The target is thiamine-phosphate synthase from Nitrospirota.

Target sequence: MPSIDFKVYLISDRTKTLGRPLSQVIGEAGRAGIAAVQFREKDLTLREQFEFASEIRSAAKQHKMQFFVNDRVDLCLALDAEGVHLPSSGFPVTVAREILGGSKLIGVSCHSMEEVQRAEWEGADFALLGPVYDTPSKRAYGLPLGIDVFKKVRRSAAIPLFAIGGVDRSKLKEVIDAGADGVAVISAILSSPDVYRECRLLMDEMKRLQGV

Starting nanobody, numbered sequentially along the chain: QVQLVESGGGLVQAGGSLRLSCAASGRISRFNIMGWYRQAPGKQRELVAAITRKGATRYGDFVKGRFTISRGNAKNTVYLQMNSLSVEDTAVYYCAAHEGYAPYEAVFSPEFWDYWGQGTQVTVSS

The two are predicted to dock like this:
Amino acid sequence: MPSIDFKVYLISDRTKTLGRPLSQVIGEAGRAGIAAVQFREKDLTLREQFEFASEIRSAAKQHKMQFFVNDRVDLCLALDAEGVHLPSSGFPVTVAREILGGSKLIGVSCHSMEEVQRAEWEGADFALLGPVYDTPSKRAYGLPLGIDVFKKVRRSAAIPLFAIGGVDRSKLKEVIDAGADGVAVISAILSSPDVYRECRLLMDEMKRLQGV
Amino acid sequence: QVQLVESGGGLVQAGGSLRLSCAASGRISRFNIMGWYRQAPGKQRELVAAITRKGATRYGDFVKGRFTISRGNAKNTVYLQMNSLSVEDTAVYYCAAHEGYAPYEAVFSPEFWDYWGQGTQVTVSS
Repeated sequence: MPSIDFKVYLISDRTKTLGRPLSQVIGEAGRAGIAAVQFREKDLTLREQFEFASEIRSAAKQHKMQFFVNDRVDLCLALDAEGVHLPSSGFPVTVAREILGGSKLIGVSCHSMEEVQRAEWEGADFALLGPVYDTPSKRAYGLPLGIDVFKKVRRSAAIPLFAIGGVDRSKLKEVIDAGADGVAVISAILSSPDVYRECRLLMDEMKRLQGV
Repeated sequence: QVQLVESGGGLVQAGGSLRLSCAASGRISRFNIMGWYRQAPGKQRELVAAITRKGATRYGDFVKGRFTISRGNAKNTVYLQMNSLSVEDTAVYYCAAHEGYAPYEAVFSPEFWDYWGQGTQVTVSS
């Protein structure tokens, strides 16, 4: 049965790599010890997603990264991904679990305690909770949750809970002190001029803060 | 053949505590959700608590933090720790199990549950 061992959950966005190929950036992250990546390229057609995700899947496998596909349960099966990641507007977790069975991981994006409670009850293997901090890309969703809400949700959650939204190295101590099992990042890694070095710094700080 | 066997019921004074246990046999490794219902005389069965294999829990509104459901290491036993008991908690308590995953609200319906125990009496004296 697969497990949630990773502490940094990298989410793809090909438009945020400073012009570098996404597979190269993900490969650098994997070489630095990032152990999980979500393929999330929502604006592509299904055929484009399949072709691109196949390339990224190969890079992830080469570096022993667990591979997750955003939203598309069918792509998860077609690419033999380790799991699917469901957005809040995606399939109910019970439906995805029925299709995937027990051998695939399900991650869920959540924005409230109620959503986390529902996700874990219905069979999710881990959850992202955010946005924790203010970010320009998330202003349309209202105010950030804040670290106090995250801490409250962590206390009651039965599955691993990752902090997302405005999280970078400067926020790691605060989110780990609040009990986060890990962090989810996009541009904090993808938009770094030196992806390998940034990932090493993130991984080293995570280990220090979690006592490893 | 699946059997659910409750134990730990009995007579207790108001303000006291009891711990109920339920052991499942048969195809017990396949139970994802286990729980407790209760039925007081003249009332319908109502959810007390439910728990998944991974430890996610649900409670009936009347519990108000007084009861705690937990699941044994082998996942085939479920417990109900009942504290601050009152006369209104007097009922037959039933263990129940369901093999699969289910929508968040499904546990409140008695028809959801695949298997039921015979029940154990809890009597709270004033």

Structures and binding changes alike are computed rather than measured, and come from a model that evaluates predicted interfaces.

What does Lys54Tyr/Tyr104Gly do to the starting design, our first parent? The binder's Lys54, in CDR2, forms a salt bridge with target Asp125 but lies near the like-charged Arg97. Its Tyr104, in CDR3, rests against target Gln117, Arg118 and Trp121, with a backbone hydrogen bond to Glu122. Predicted affinity decreases, and the parent stays. The variant cannot be placed reliably on the target. Losing the ring at 104 is a plausible cause, though the two mutations cannot be separated.

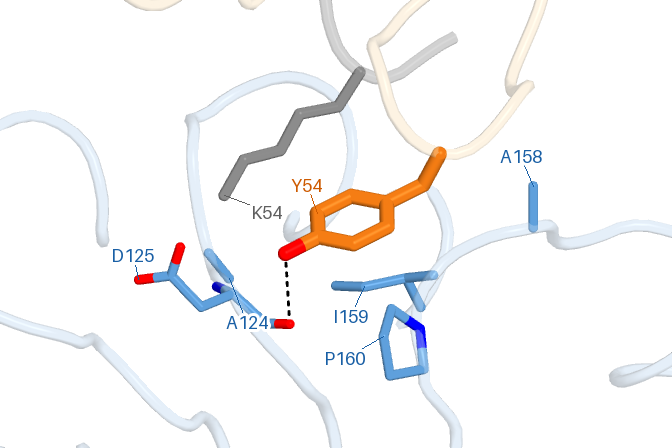
Lys54Tyr near target Ala124, Asp125, Ala158 and Ile159, with the old side chain gray, the new one orange and target residues blue. Only one of the repeated predictions is pictured each time, with dashes for its possible hydrogen bonds; the text counts only contacts that most of the models share.

How does Thr52Asn/Tyr104Trp fare? It changes the same CDR3 tyrosine along with Thr52, a CDR2 residue that leans on target Trp121. The modelled interface improves, and this design becomes the parent. Asn52 still touches Trp121 and adds hydrogen bonds to the target backbone at Glu120 and Trp121, while Trp104 keeps the tyrosine's partners. The amide's bonds, the broader ring or both may account for the gain.

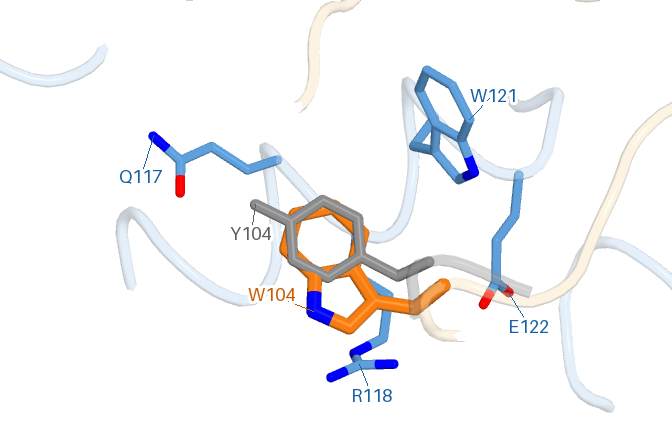
Tyr104Trp beside target Gln117, Arg118, Trp121 and Glu122.

Val107 in CDR3 also lies against target Trp121, so what follows from Val107Phe? Predicted affinity is essentially unchanged, and the valine is kept. The phenylalanine finds no lasting contact, and the binder's Glu105 comes close to the similarly charged target Glu122. An aromatic ring presumably offers little unless it can settle against a partner.

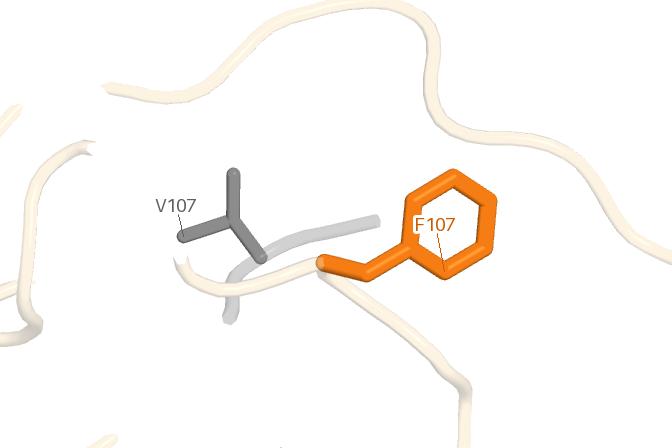
Val107Phe, with the old binder laid onto the new pose and no target residue near enough to draw.

What about Lys54Asn/Trp104Thr, which puts smaller polar residues in place of the lysine paired with target Asp125 and the tryptophan lying across target Gln117, Arg118 and Trp121? Predicted affinity is far lower, and neither mutation is retained. No trustworthy pose emerges, so we can only infer that giving up a salt bridge and a broad packing surface together costs too much.

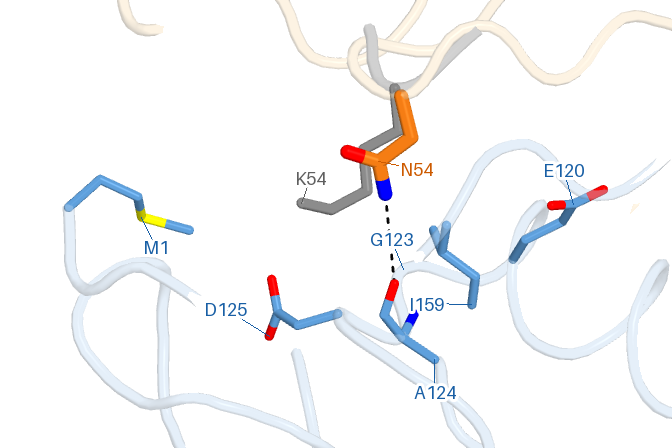
Lys54Asn among target residues including Glu120, Gly123, Asp125 and Ile159.

The binder's Tyr101, in CDR3, sits against target Arg97, Glu122 and Gly123. What would you expect of Tyr101Lys? It is predicted to impair binding, so the tyrosine stays. The lysine holds no steady contact, and the nanobody shifts. Asn52 loses its bond to the backbone of target Glu120, Lys54 its salt bridge to Asp125, and Trp104 its backbone bond to Glu122. The ring apparently helps position both loops.

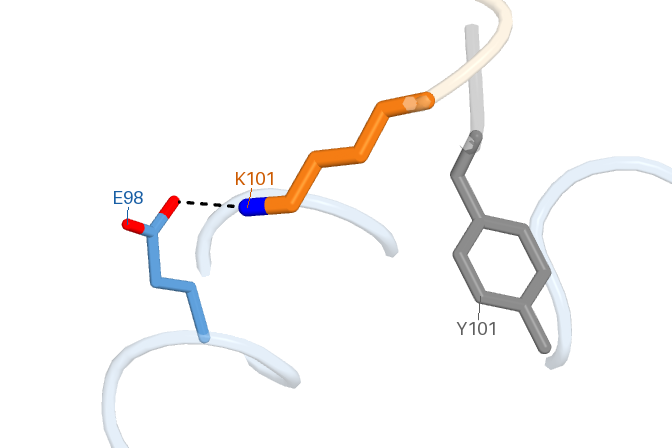
Tyr101Lys near target Glu98, with the old binder laid onto the new pose.

Where does Ala56Gly/Val107Leu lead, given that Ala56 in CDR2 nestles against target Glu120 and Trp121, and the binder's Val107 meets that same tryptophan? The modelled interface deteriorates sharply, and the parent stands. Leu107 preserves the contact with Trp121, but Gly56 only grazes target Glu120, Trp121 and Ala158. The missing methyl group and glycine's greater flexibility are reasonable suspects, although this step does not clear the leucine.

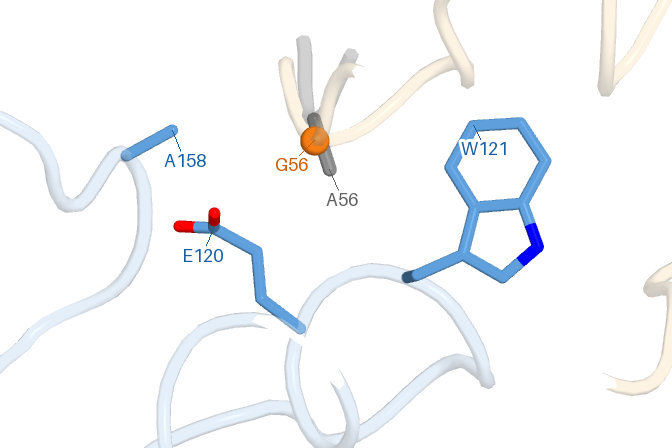
Ala56Gly next to target Glu120, Trp121 and Ala158.

Now take Ala56Thr/Trp104Asp. What happens when the alanine against target Glu120 and Trp121 gains a branch, and the tryptophan against target Gln117, Arg118 and Trp121 becomes an acid? The pair is predicted to be very harmful and is dropped. The binding arrangement is too uncertain for contacts to be read. Aspartate could in principle pair with Arg118, but it probably cannot replace a large ring, and threonine may crowd position 56.

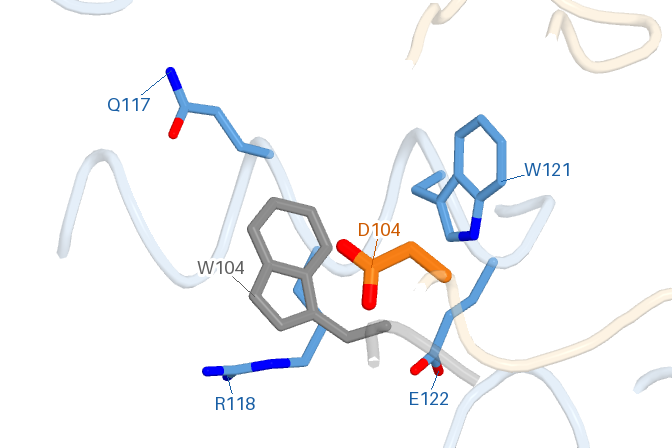
Trp104Asp with target Gln117, Arg118, Trp121 and Glu122.

Gly55 in CDR2 only brushes target Ala158, and Pro103 in CDR3 lightly touches target Thr94, Trp121 and Glu122. What comes of Gly55Trp/Pro103Gln? Predicted affinity decreases steeply, leaving the parent in place. There is no dependable pose, and such faint original contacts do not explain the loss. Glycine permits unusual backbone angles and proline restricts them, so either may matter for loop shape.

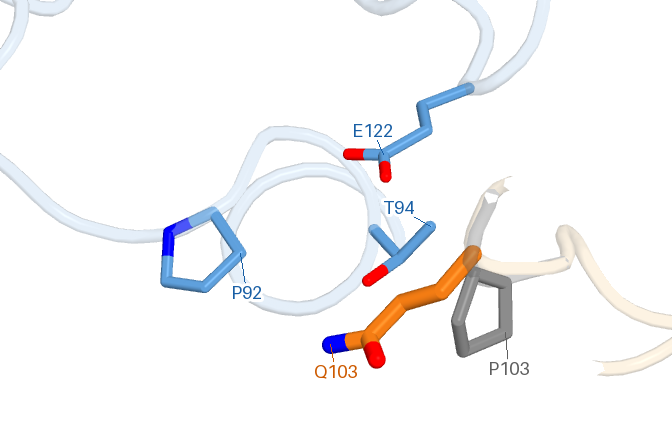
Pro103Gln near target Pro92, Thr94 and Glu122.

How does the design respond to Arg58Tyr/Trp104Asn? Arg58 in CDR2 lies along target Trp121, which the binder's Trp104 covers together with target Gln117 and Arg118. This step is predicted to impair binding severely and is not carried forward. Tyr58 scarcely reaches Trp121, while Asn104 retains only its contact with that residue and loses the backbone bond to target Glu122. Thinner packing at both positions is the likely reason.

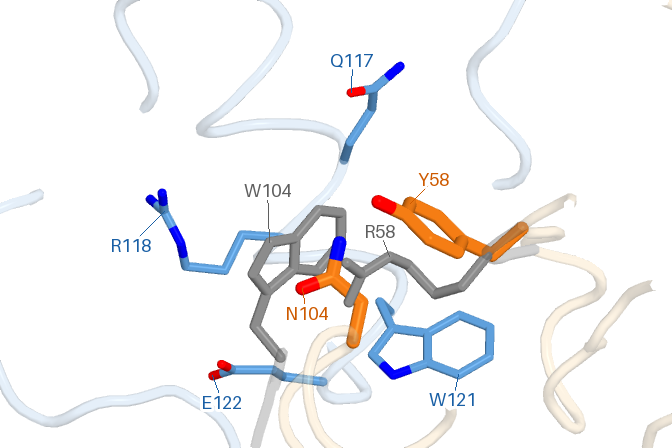
Trp104Asn and Arg58Tyr around target Gln117, Arg118, Trp121 and Glu122.

And Ile33Glu/Tyr101Ile, which alters a CDR1 residue resting on target Trp121 and the CDR3 tyrosine beside target Arg97, Glu122 and Gly123? Predicted affinity is much lower, so the parent is unchanged. The model settles on no convincing placement. A carboxylate may be poorly suited to a tryptophan flanked by glutamates, and isoleucine lacks tyrosine's flat face, but their shares of the loss are unknown.

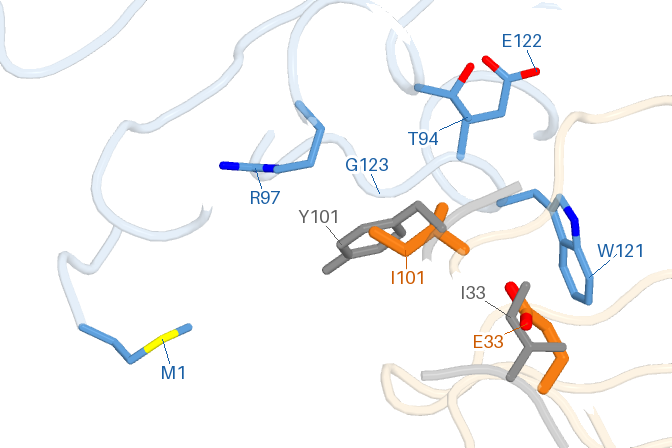
Tyr101Ile and Ile33Glu with target residues including Arg97, Trp121, Glu122 and Gly123.

What does Ala56Asn do by itself, at the spot where the binder's methyl group meets target Glu120 and Trp121? The modelled interface deteriorates greatly, and alanine remains. Asn56 keeps both contacts and even forms a hydrogen bond to Glu120. However, the binder's Asn52 loses its bonds to the target backbone, and Lys54 loses its salt bridge with target Asp125. The larger side chain seems to displace its neighbours in CDR2, so a new bond can cost more than it brings.

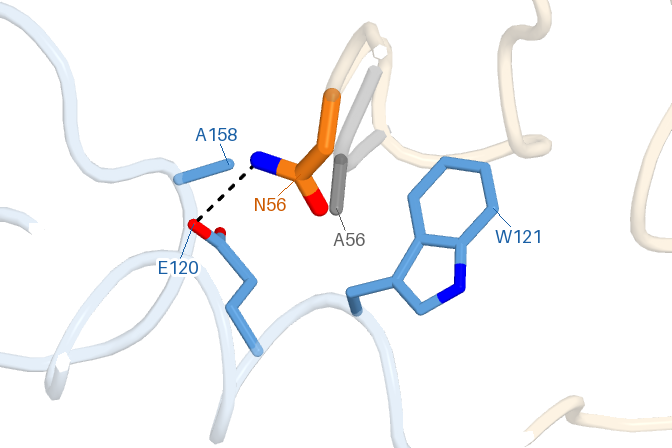
Ala56Asn beside target Glu120, Trp121 and Ala158.

Consider Tyr101Thr/Pro103Val. What is the effect of replacing both the CDR3 ring on target Arg97, Glu122 and Gly123 and the proline that skims target Thr94, Trp121 and Glu122? The combination is predicted to be strongly harmful and is set aside. Thr101 contacts Thr94 instead of the tyrosine's partners, and Val103 hardly touches Trp121. This fits a need for the ring at 101, though losing proline may also loosen the loop.

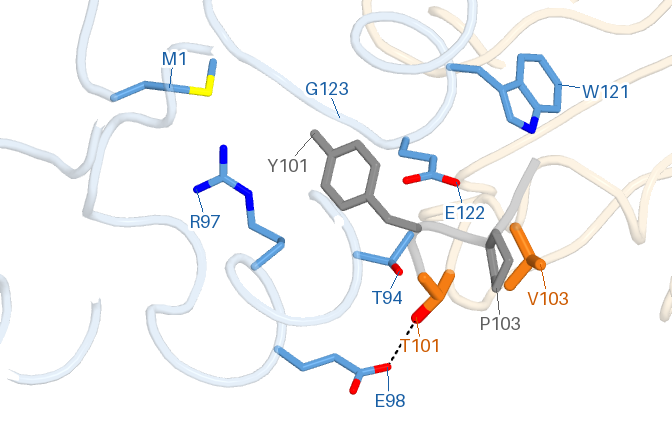
Tyr101Thr and Pro103Val among target residues including Thr94, Arg97, Trp121 and Glu122.

In CDR2, Asn52 bonds to the backbone of target Glu120 and Trp121, while Gly55 just reaches target Ala158. What results from Asn52Gly/Gly55Asp? Predicted affinity decreases by a wide margin, and the parent holds. Gly52 has only a glancing contact with Trp121, Asp55 has no regular partner, and the salt bridge from Lys54 to target Asp125 disappears. The binder's Arg53 gains a bond to the backbone of target Ala124, and its Pro103 settles on target Thr94, but these apparently cannot offset the lost CDR2 interactions.

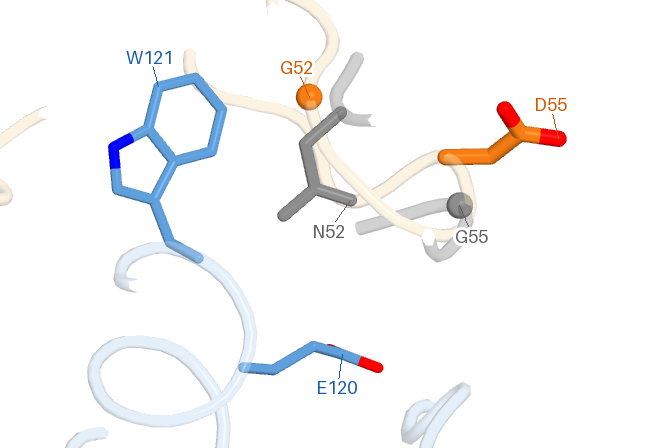
Asn52Gly and Gly55Asp near target Glu120 and Trp121.

What of Ile51Leu, at a CDR2 position in marginal contact with target Trp121? It is predicted to be harmless but brings no clear gain, so isoleucine is kept. Leucine touches Trp121 just as faintly, which suggests that the interface is indifferent to which of these two hydrophobic shapes sits here.

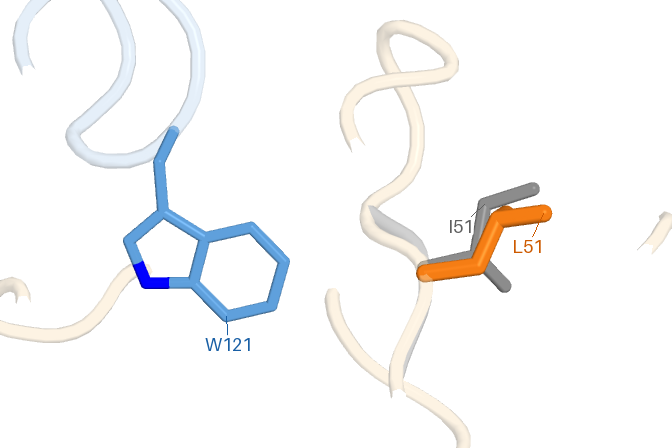
Ile51Leu with target Trp121.

Ala102 in CDR3 makes only light contact with target Thr94, Trp121 and Glu122. How does Ala102Ser turn out? Predicted affinity increases, and the mutation joins the parent. Ser102 presses against Trp121 and hydrogen-bonds to it, while the binder's Pro103 now rests on Thr94. The hydroxyl probably supplies a polar contact while remaining small enough to fit.

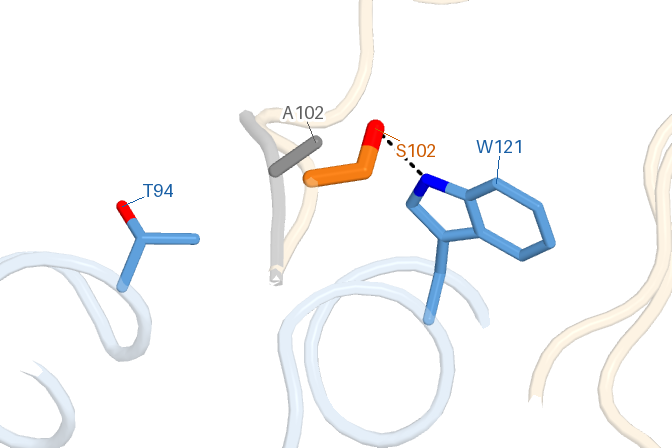
Ala102Ser next to target Thr94 and Trp121.

What happens with Ile33Tyr/Gly100Lys, where the CDR1 isoleucine lies on target Trp121 and the CDR3 glycine has no consistent contact? The pair is predicted to improve binding, and both mutations are carried forward. Tyr33 keeps the packing against Trp121 and adds a hydrogen bond to its backbone, Lys100 forms a salt bridge with target Glu98, and Tyr101 gains packing against target Glu122. Meanwhile, Ser102 and Pro103 give up the contacts they gained in the previous step. The new interactions seem to outweigh those losses, although neither mutation can be credited alone.

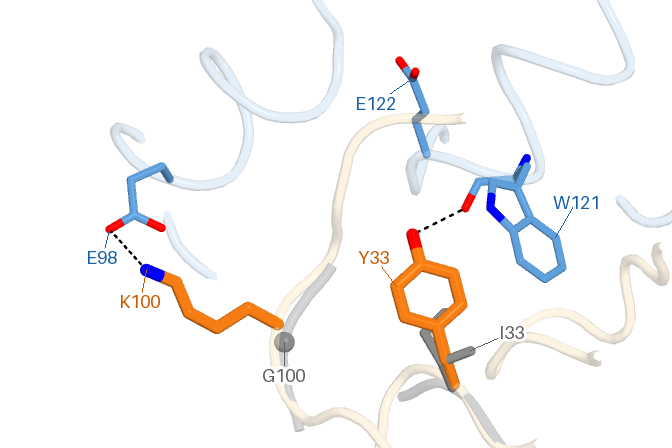
Ile33Tyr and Gly100Lys with target Glu98, Trp121 and Glu122.

The best design overall carries Ile33Tyr/Thr52Asn/Gly100Lys/Ala102Ser/Tyr104Trp. Its predicted affinity is far higher than that of the starting nanobody, and its interface is modelled with confidence.

Final sequence: QVQLVESGGGLVQAGGSLRLSCAASGRISRFNYMGWYRQAPGKQRELVAAINRKGATRYGDFVKGRFTISRGNAKNTVYLQMNSLSVEDTAVYYCAAHEKYSPWEAVFSPEFWDYWGQGTQVTVSS

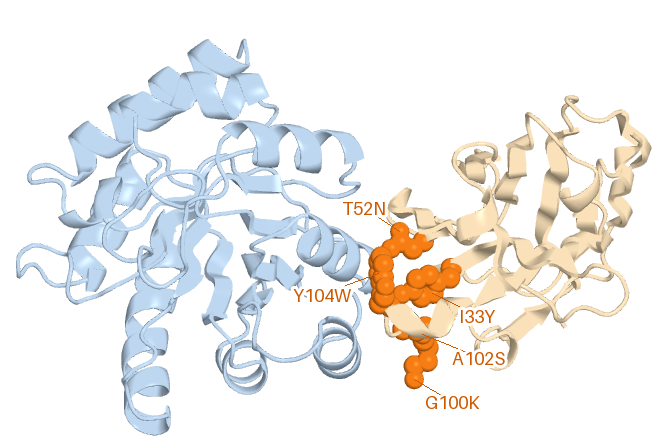
The whole final complex, with the target pale blue, the binder pale orange and the side chains that differ from the start as orange spheres.

So what does this target want from a binder? The predictions favor enclosing its Trp121, here with the binder's Tyr33, Ala50, Asn52, Ala56, Arg58, Trp104 and Val107, while the hydroxyl at 33 and the amide at 52 bond to the target backbone. They favor a large aromatic residue at binder position 104, lying across target Gln117 and Arg118, and tyrosine at 101, against target Arg97, Glu122 and Gly123. Around this core they favor complementary charges, with the binder's Lys54, Lys100 and Glu105 facing target Asp125, Glu98 and Arg118, respectively. Serine at 102 is predicted to help when introduced, though its hydrogen bond does not persist.

The predictions argue against replacing the rings at 101 and 104 with non-aromatic residues, and against enlarging or shrinking the alanine at 56. They also disfavor an acid at 33, glycine at 52, and changes to Gly55 or Pro103. Most of these warnings rest on paired mutations, with only Tyr101Lys and Ala56Asn isolated. Both of those disturb interactions elsewhere in the modelled interface, so judge a new side chain by what happens to its neighbours as well as by the contacts it makes.